Designing an antibody against a Sphingomonas cold shock protein

The target is a cold shock CspA family protein from Sphingomonas: MERHGMFETGKVKWYNECKGVGFITPDAGGEDVPFRLPAMHAAGIKTVAEGQRLAFEARIGNRGLEAVAIKLA

The starting antibody Fv, with heavy and light chains each numbered sequentially: VH: QVQLQESGPGLVKPSETLSLTCAVSGYSISGWYGWGWIRQPPGKGLEWIGSILLSEITYYNPSLKSRVTISVDTSKNQFSLKLSSVTAADTAVYYCAGGRGGSDYFDNWGQGTLVTVSS VL: QSVLTQPPSVSAAPGQKVTISCSGSSSNIGRSDVSWYQQLPGTAPKLLIYDNNKRPSGIPDRFSGSKSGTSATLGITGLQTGDEADYYCGTRDSSHTIVFGGGTKLEIK

Predicted structure:
Amino acid sequence: MERHGMFETGKVKWYNECKGVGFITPDAGGEDVPFRLPAMHAAGIKTVAEGQRLAFEARIGNRGLEAVAIKLA
Amino acid sequence: QVQLQESGPGLVKPSETLSLTCAVSGYSISGWYGWGWIRQPPGKGLEWIGSILLSEITYYNPSLKSRVTISVDTSKNQFSLKLSSVTAADTAVYYCAGGRGGSDYFDNWGQGTLVTVSS
Amino acid sequence: QSVLTQPPSVSAAPGQKVTISCSGSSSNIGRSDVSWYQQLPGTAPKLLIYDNNKRPSGIPDRFSGSKSGTSATLGITGLQTGDEADYYCGTRDSSHTIVFGGGTKLEIK
Repeated sequence: MERHGMFETGKVKWYNECKGVGFITPDAGGEDVPFRLPAMHAAGIKTVAEGQRLAFEARIGNRGLEAVAIKLA
Repeated sequence: QVQLQESGPGLVKPSETLSLTCAVSGYSISGWYGWGWIRQPPGKGLEWIGSILLSEITYYNPSLKSRVTISVDTSKNQFSLKLSSVTAADTAVYYCAGGRGGSDYFDNWGQGTLVTVSS
Repeated sequence: QSVLTQPPSVSAAPGQKVTISCSGSSSNIGRSDVSWYQQLPGTAPKLLIYDNNKRPSGIPDRFSGSKSGTSATLGITGLQTGDEADYYCGTRDSSHTIVFGGGTKLEIK
């Protein structure tokens, strides 16, 4: 299930600070969605913890689905 | 459909390096799957060896970490396991597996290959 | 020995139901989702349950999962002789290590 231009909600599954990548488990189900450090910085988010809730917008990229925008939920 | 197939020698001598390759079809090895190795000694349970994500982020079972290397060959769409300094305790069926969500679970498994460590 | 504790075996008659427990700790089941695997004799494990209670496509709803605190449970109803297998729980711990239970042999009598 893919949603362009719409924010979904989910929780942080994990975040690897050294590599600047993490995964969000969507509340609506489906595949976990990766997110990267630039999307955090664009939202003014300095760090996230496992289980923290986020809103995100996903798009399909060359590696598959990715969260291109995130914000605190 | 993601499909996985293990290959490698079935017999390895003590103190040598066990080396296995997993061929992946139906999905790019560079995608968001976590790719892992799990082993099962005969008659015993499952033991996770390690996983790799994004062809670069590795996580290893702490009890094996000093002896394990997992790597990716993107040109062949394969990932591999090297386990050094093997002993009889390393005799097991070795499975490669893949899972969505960065290796939290494994929803696709190879059929497994028995590796015996014996002189 | 196993980080996650499962009973070594359970048994029941065809048509009955069973549950298989999986006990962990706050560092694993208490913080991470649980998966369950079925291993039929001579075959690779197959995912039955992920994210505590979700079934992959093709897994019938007579298989169910739940989690409470630091423990998880696999439920199987309408038991069939083809369900005779080993069952493993699995999860991720706080160090990103994947850990499995010791396995439970289900015998259908």

All structures and binding outcomes described here are computed predictions, not measurements.

1. What does phenylalanine in place of light His96 do? The histidine sits in CDR-L3 and rests against target Trp14. Prediction: The variant ranks better and becomes the running best. Phenylalanine keeps the contact with target Trp14 and adds Asn16, although heavy Tyr59 loses its hydrogen bond to that asparagine. A larger, less polar ring probably suits the surface around the tryptophan.

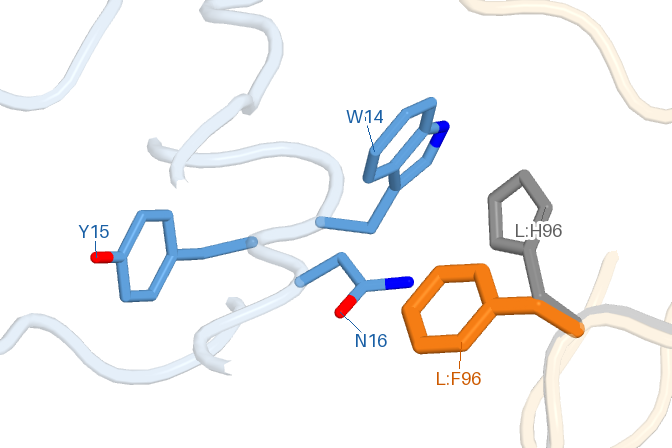
Phenylalanine (orange) in place of light His96 (gray), with target Trp14, Tyr15 and Asn16 (blue) and the old binder laid onto the new pose. Only one of the repeated predictions is pictured each time, with dashes for its possible hydrogen bonds; the description keeps to bonds found in a majority of the models.

2. How does valine fare in place of light Phe96, whose ring lies against target Trp14 and Asn16? Prediction: The swap is predicted to destabilize the complex, so phenylalanine stays. Valine reaches both residues, and light Arg92 gains a hydrogen bond to the backbone of target Lys13. The smaller side chain likely covers less of the same surface.

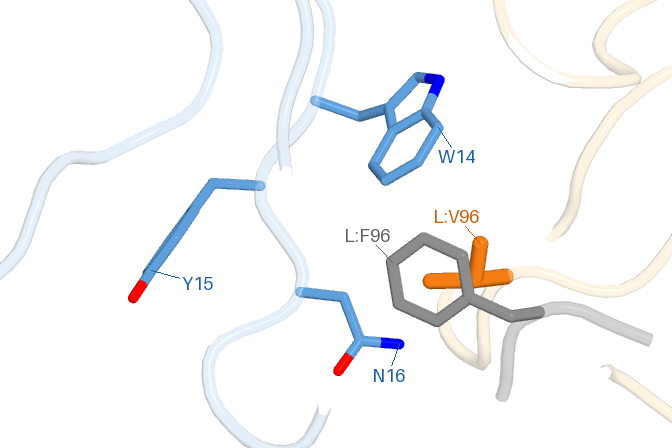
Valine in place of light Phe96, with target Trp14, Tyr15 and Asn16.

3. What follows from glycine in place of light Asp33, a CDR-L1 residue that only grazes target Lys13? Prediction: The ranking is about the same, and the swap is not kept. Glycine has no steady target contact, while heavy Arg100 comes to rest against target Glu31. Despite their opposite charges, the aspartate and lysine seem to have contributed little as a pair.

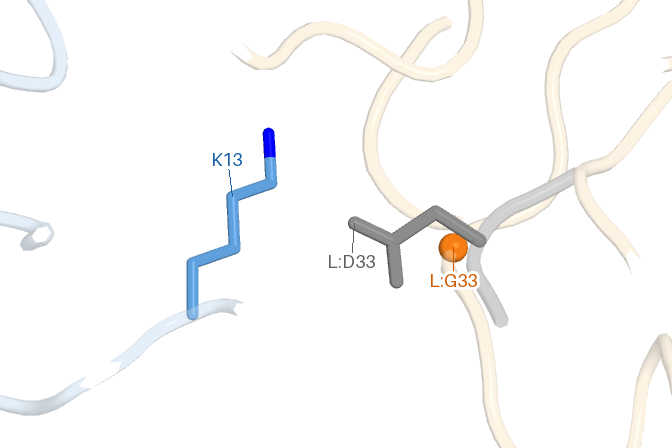
Glycine in place of light Asp33, with target Lys13.

4. What happens with leucine in place of heavy Ile57, tryptophan in place of heavy Gly101 and alanine in place of heavy Gly102? The isoleucine, in CDR-H2, leans on target Lys19 and Val21, and both CDR-H3 glycines brush target Trp14 and Phe23. Prediction: This variant is predicted to bind worse and is set aside. Leucine keeps the isoleucine's partners and tryptophan settles against target Trp14 and Phe23, but alanine makes no lasting contact, and heavy Leu54 parts from target Arg36. CDR-H3 may need the flexibility of glycine, though no single swap can be blamed.

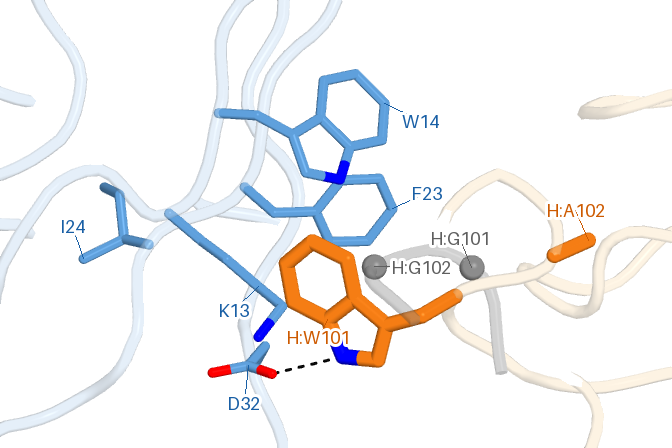
Tryptophan and alanine in place of heavy Gly101 and Gly102, with target Lys13, Trp14, Phe23, Ile24 and Asp32.

5. What about leucine in place of heavy Trp32, threonine in place of heavy Ile57 and aspartate in place of heavy Gly101? The CDR-H1 tryptophan contacts target Phe23, Pro34, Arg63, Gly64 and Glu66 and hydrogen-bonds to the Leu65 backbone. The isoleucine meets target Lys19 and Val21, and the glycine skims Trp14 and Phe23. Prediction: The result is a large predicted loss, and the running best stands. The model cannot place this binder reliably, so its contacts are unknown. Shrinking two hydrophobic side chains while adding a charge near aromatic rings may be too costly in combination.

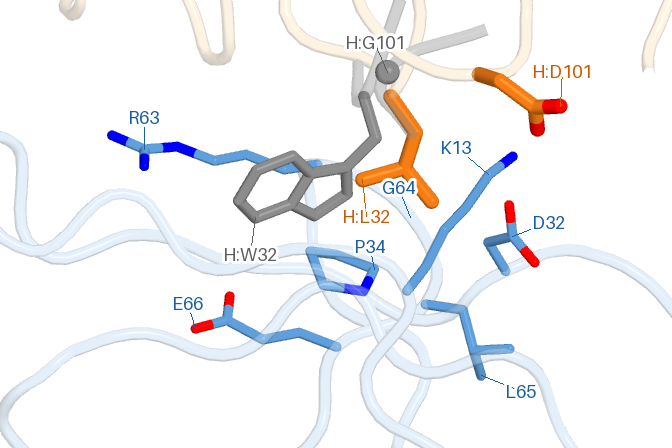
Leucine and aspartate in place of heavy Trp32 and Gly101, laid onto the earlier pose, with target residues including Lys13, Pro34, Arg63 and Leu65.

6. How does the model respond to glutamate in place of heavy Gly31, which lightly touches target Arg63 from CDR-H1? Prediction: The variant is about as likely to bind, by the model, and is not carried forward. Glutamate lies against target Arg63, and heavy Arg100 gains contact with target Glu31. The new glutamate forms no salt bridge, which may be why its charge brings no clear benefit.

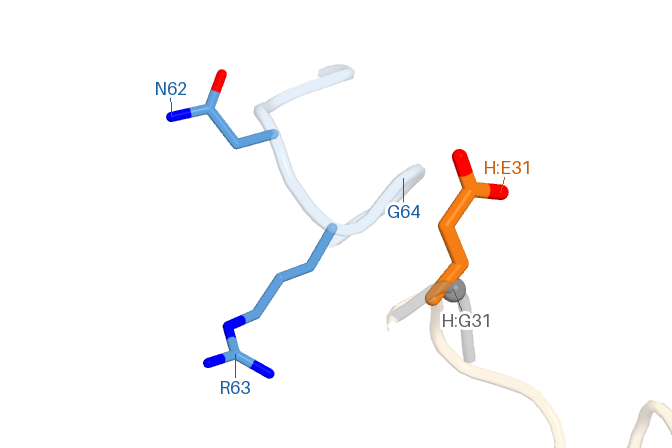
Glutamate in place of heavy Gly31, with target Asn62, Arg63 and Gly64.

7. What comes of methionine in place of light Phe96, the partner of target Trp14 and Asn16? Prediction: It ranks worse, and phenylalanine remains. Methionine holds only Trp14. Hydrogen bonds form from heavy Tyr59 to target Asn16 and from light Arg92 to the target Lys13 backbone. However, heavy Leu54 loses target Arg36 and Arg63, and heavy Thr58 loses its backbone hydrogen bond to target Lys19. A flexible chain may seat the binder less well than a flat ring.

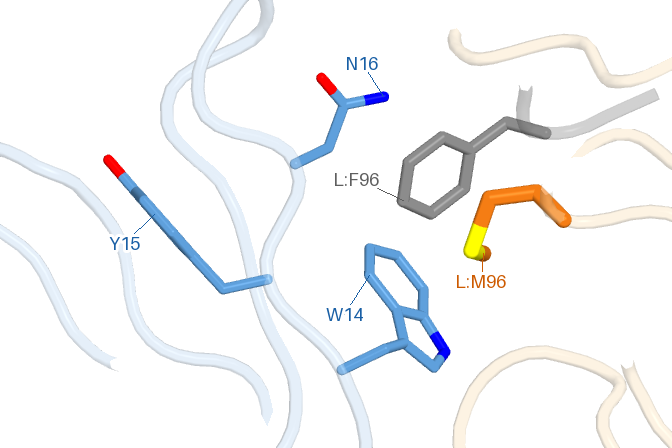
Methionine in place of light Phe96, with target Trp14, Tyr15 and Asn16.

8. What is the effect of asparagine in place of heavy Asp104? This CDR-H3 aspartate forms a salt bridge with target Lys13 in the starting design, but in the running best it just brushes target Trp14. Prediction: Predicted binding is essentially unchanged, and aspartate is retained. Asparagine finds no steady partner on the target. With the salt bridge already absent, the charge probably has little to do here.

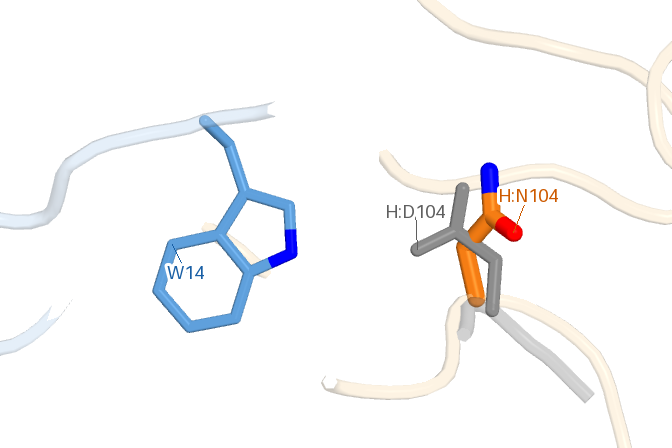
Asparagine in place of heavy Asp104, with target Trp14.

9. How does leucine do in place of heavy Gly102, which makes glancing contact with target Trp14 and Phe23? Prediction: By the model, this variant is less likely to bind, so glycine stays. Leucine presses against target Trp14, and heavy Arg100 picks up target Glu31. These added contacts do not explain the result. Perhaps the loop needs a backbone shape or close approach that glycine allows.

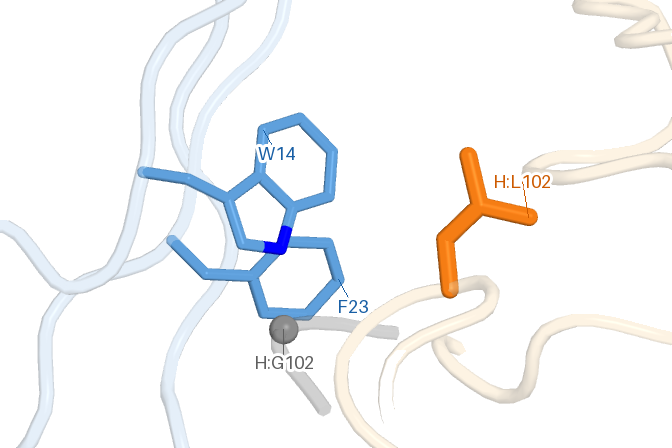
Leucine in place of heavy Gly102, with target Trp14 and Phe23 and the old binder laid onto the new pose.

10. And leucine in place of light Phe96, where the ring meets target Trp14 and Asn16? Prediction: The swap brings a predicted loss and is dropped. Leucine touches both residues, but heavy Leu54 loses contact with target Arg36. Taken with valine and methionine, this suggests that hydrophobicity alone is not enough and that phenylalanine's broad aromatic face matters.

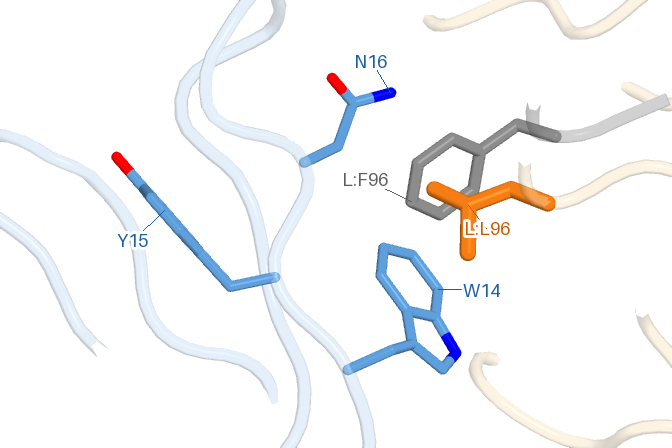
Leucine in place of light Phe96, with target Trp14, Tyr15 and Asn16.

11. What results from histidine in place of heavy Gly34, aspartate in place of heavy Glu56 and asparagine in place of heavy Tyr59? The CDR-H1 glycine has no steady target contact. In CDR-H2, the glutamate forms a salt bridge with target Arg36 and the tyrosine lies against target Lys19. Prediction: Together the swaps are predicted to stabilize the complex, and all three enter the running best. Histidine has no lasting contact either, aspartate keeps the salt bridge, and asparagine only skims target Asn16 and Lys19. Heavy Leu54 loses target Arg63. The contacts offer no clear explanation, and no swap can be credited alone.

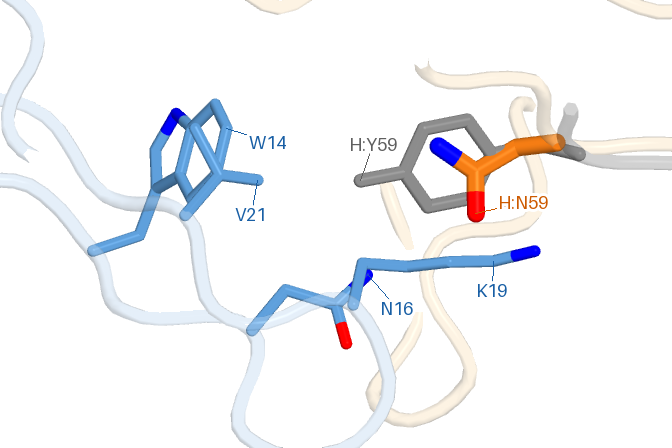
Asparagine in place of heavy Tyr59, with target Trp14, Asn16, Lys19 and Val21.

12. What does the model make of phenylalanine in place of heavy Leu53, a CDR-H2 residue nestled against target Phe23? Prediction: The variant ranks worse, and leucine is kept. The ring reaches target Trp14, Val21 and Phe23, and heavy Leu54 gains a backbone hydrogen bond to target Arg63. The wider contact does not account for the loss, though the ring may fit this space awkwardly.

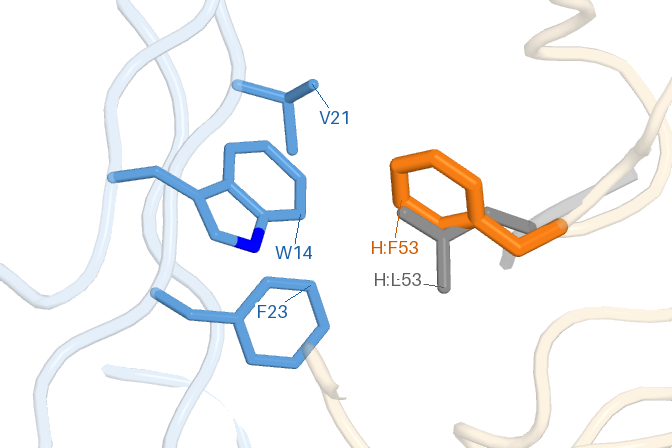
Phenylalanine in place of heavy Leu53, with target Trp14, Val21 and Phe23.

13. What changes with glutamine in place of heavy Leu53, at the same contact with target Phe23? Prediction: This variant is predicted to bind worse, leaving the running best as it is. Glutamine still meets Phe23, but a polar amide is probably a poorer match for that ring. The position seems to need both leucine's shape and its nonpolar character.

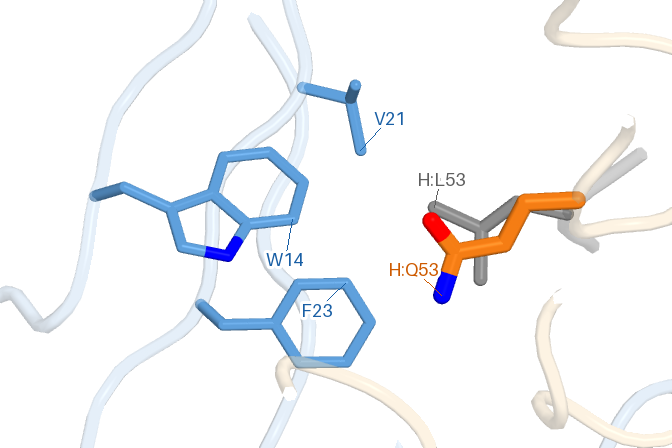
Glutamine in place of heavy Leu53, with target Trp14, Val21 and Phe23.

14. How does isoleucine fare in place of heavy Trp32? In the current running best, the tryptophan has only faint contact with target Arg63 and Leu65. Prediction: The swap yields a predicted gain and joins the running best. Isoleucine sits against target Pro34, and heavy Leu53 gains contact with target Trp14. With the tryptophan's earlier contacts mostly gone, a compact hydrophobic side chain may let the neighboring loops settle more snugly.

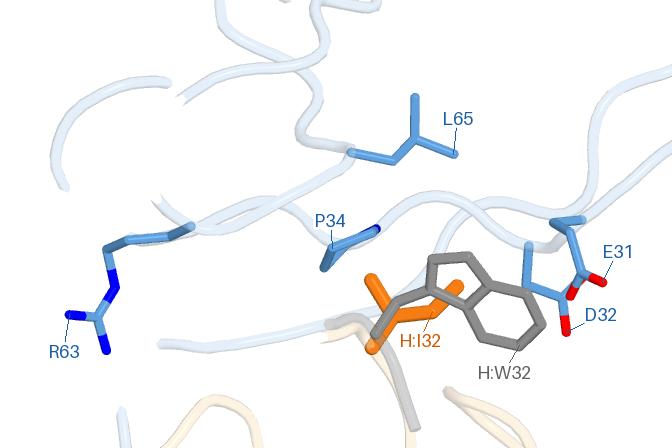
Isoleucine in place of heavy Trp32, with target Glu31, Asp32, Pro34, Arg63 and Leu65.

15. What happens with methionine in place of heavy Leu53, arginine in place of heavy Gly102 and tyrosine in place of light Phe96? The leucine contacts target Trp14 and Phe23, the glycine makes a backbone hydrogen bond to Trp14, and the phenylalanine lies along target Trp14, Tyr15 and Asn16. Prediction: The variant ranks far worse and is discarded. No dependable arrangement of the complex emerges, so new contacts cannot be read. All three positions meet target Trp14, and changing them together may disrupt that patch, but their shares cannot be separated.

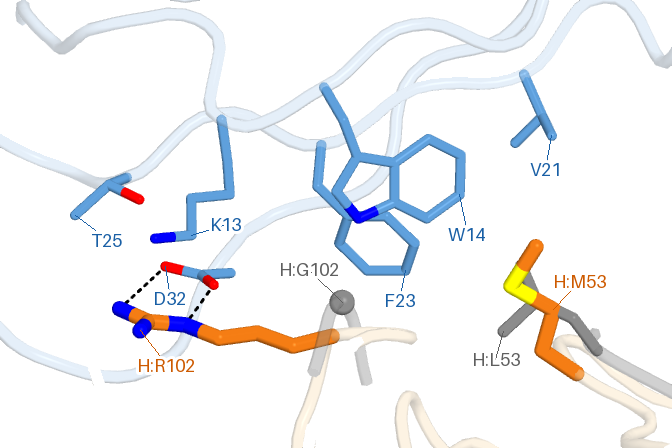
Arginine and methionine in place of heavy Gly102 and Leu53, with target residues including Lys13, Trp14, Val21 and Phe23.

The best design overall is variant 14: VH: QVQLQESGPGLVKPSETLSLTCAVSGYSISGIYHWGWIRQPPGKGLEWIGSILLSDITNYNPSLKSRVTISVDTSKNQFSLKLSSVTAADTAVYYCAGGRGGSDYFDNWGQGTLVTVSS VL: QSVLTQPPSVSAAPGQKVTISCSGSSSNIGRSDVSWYQQLPGTAPKLLIYDNNKRPSGIPDRFSGSKSGTSATLGITGLQTGDEADYYCGTRDSSFTIVFGGGTKLEIK

It carries light Phe96 and heavy Ile32, His34, Asp56 and Asn59. It ranks far better than the starting design, and its interface is predicted with moderate confidence.

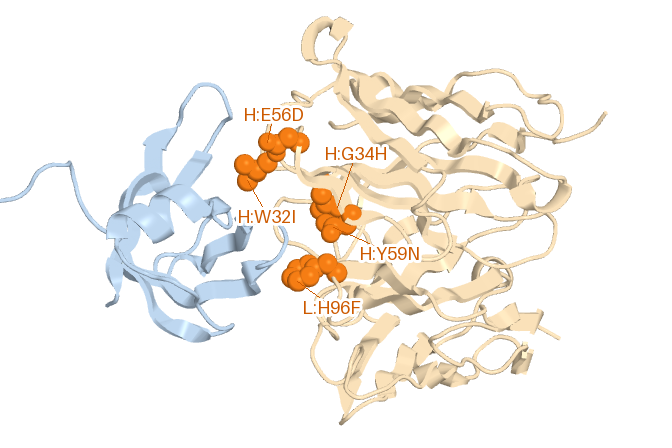
The final complex, with the target pale blue, the binder pale orange and side chains that differ from the start as orange spheres.

The predictions favor a binder that covers the target's strand residues Trp14, Val21, Phe23 and Pro34 with well-fitted nonpolar side chains. That means phenylalanine at light 96 along target Trp14 to Asn16, leucine at heavy 53 against target Trp14 and Phe23, and, in this setting, compact isoleucine at heavy 32 on target Pro34. Heavy Leu54 extends the cover to target Pro34 and Arg36, and heavy Ile57 to target Lys19 and Val21.

Polar contacts complete the modelled interface. Acidic heavy Asp56 pairs with target Arg36, and basic heavy Arg100 with target Glu31, while heavy Thr58 and Gly102 make backbone hydrogen bonds to target Lys19 and Trp14, respectively. Heavy His34, Asp56 and Asn59 are supported only as a set.

Changing charges at marginal contacts makes little predicted difference. The predictions favor avoiding nonaromatic side chains at light 96, an aromatic or polar one at heavy 53, and added bulk at heavy 102, even when the swap appears to touch more of the target.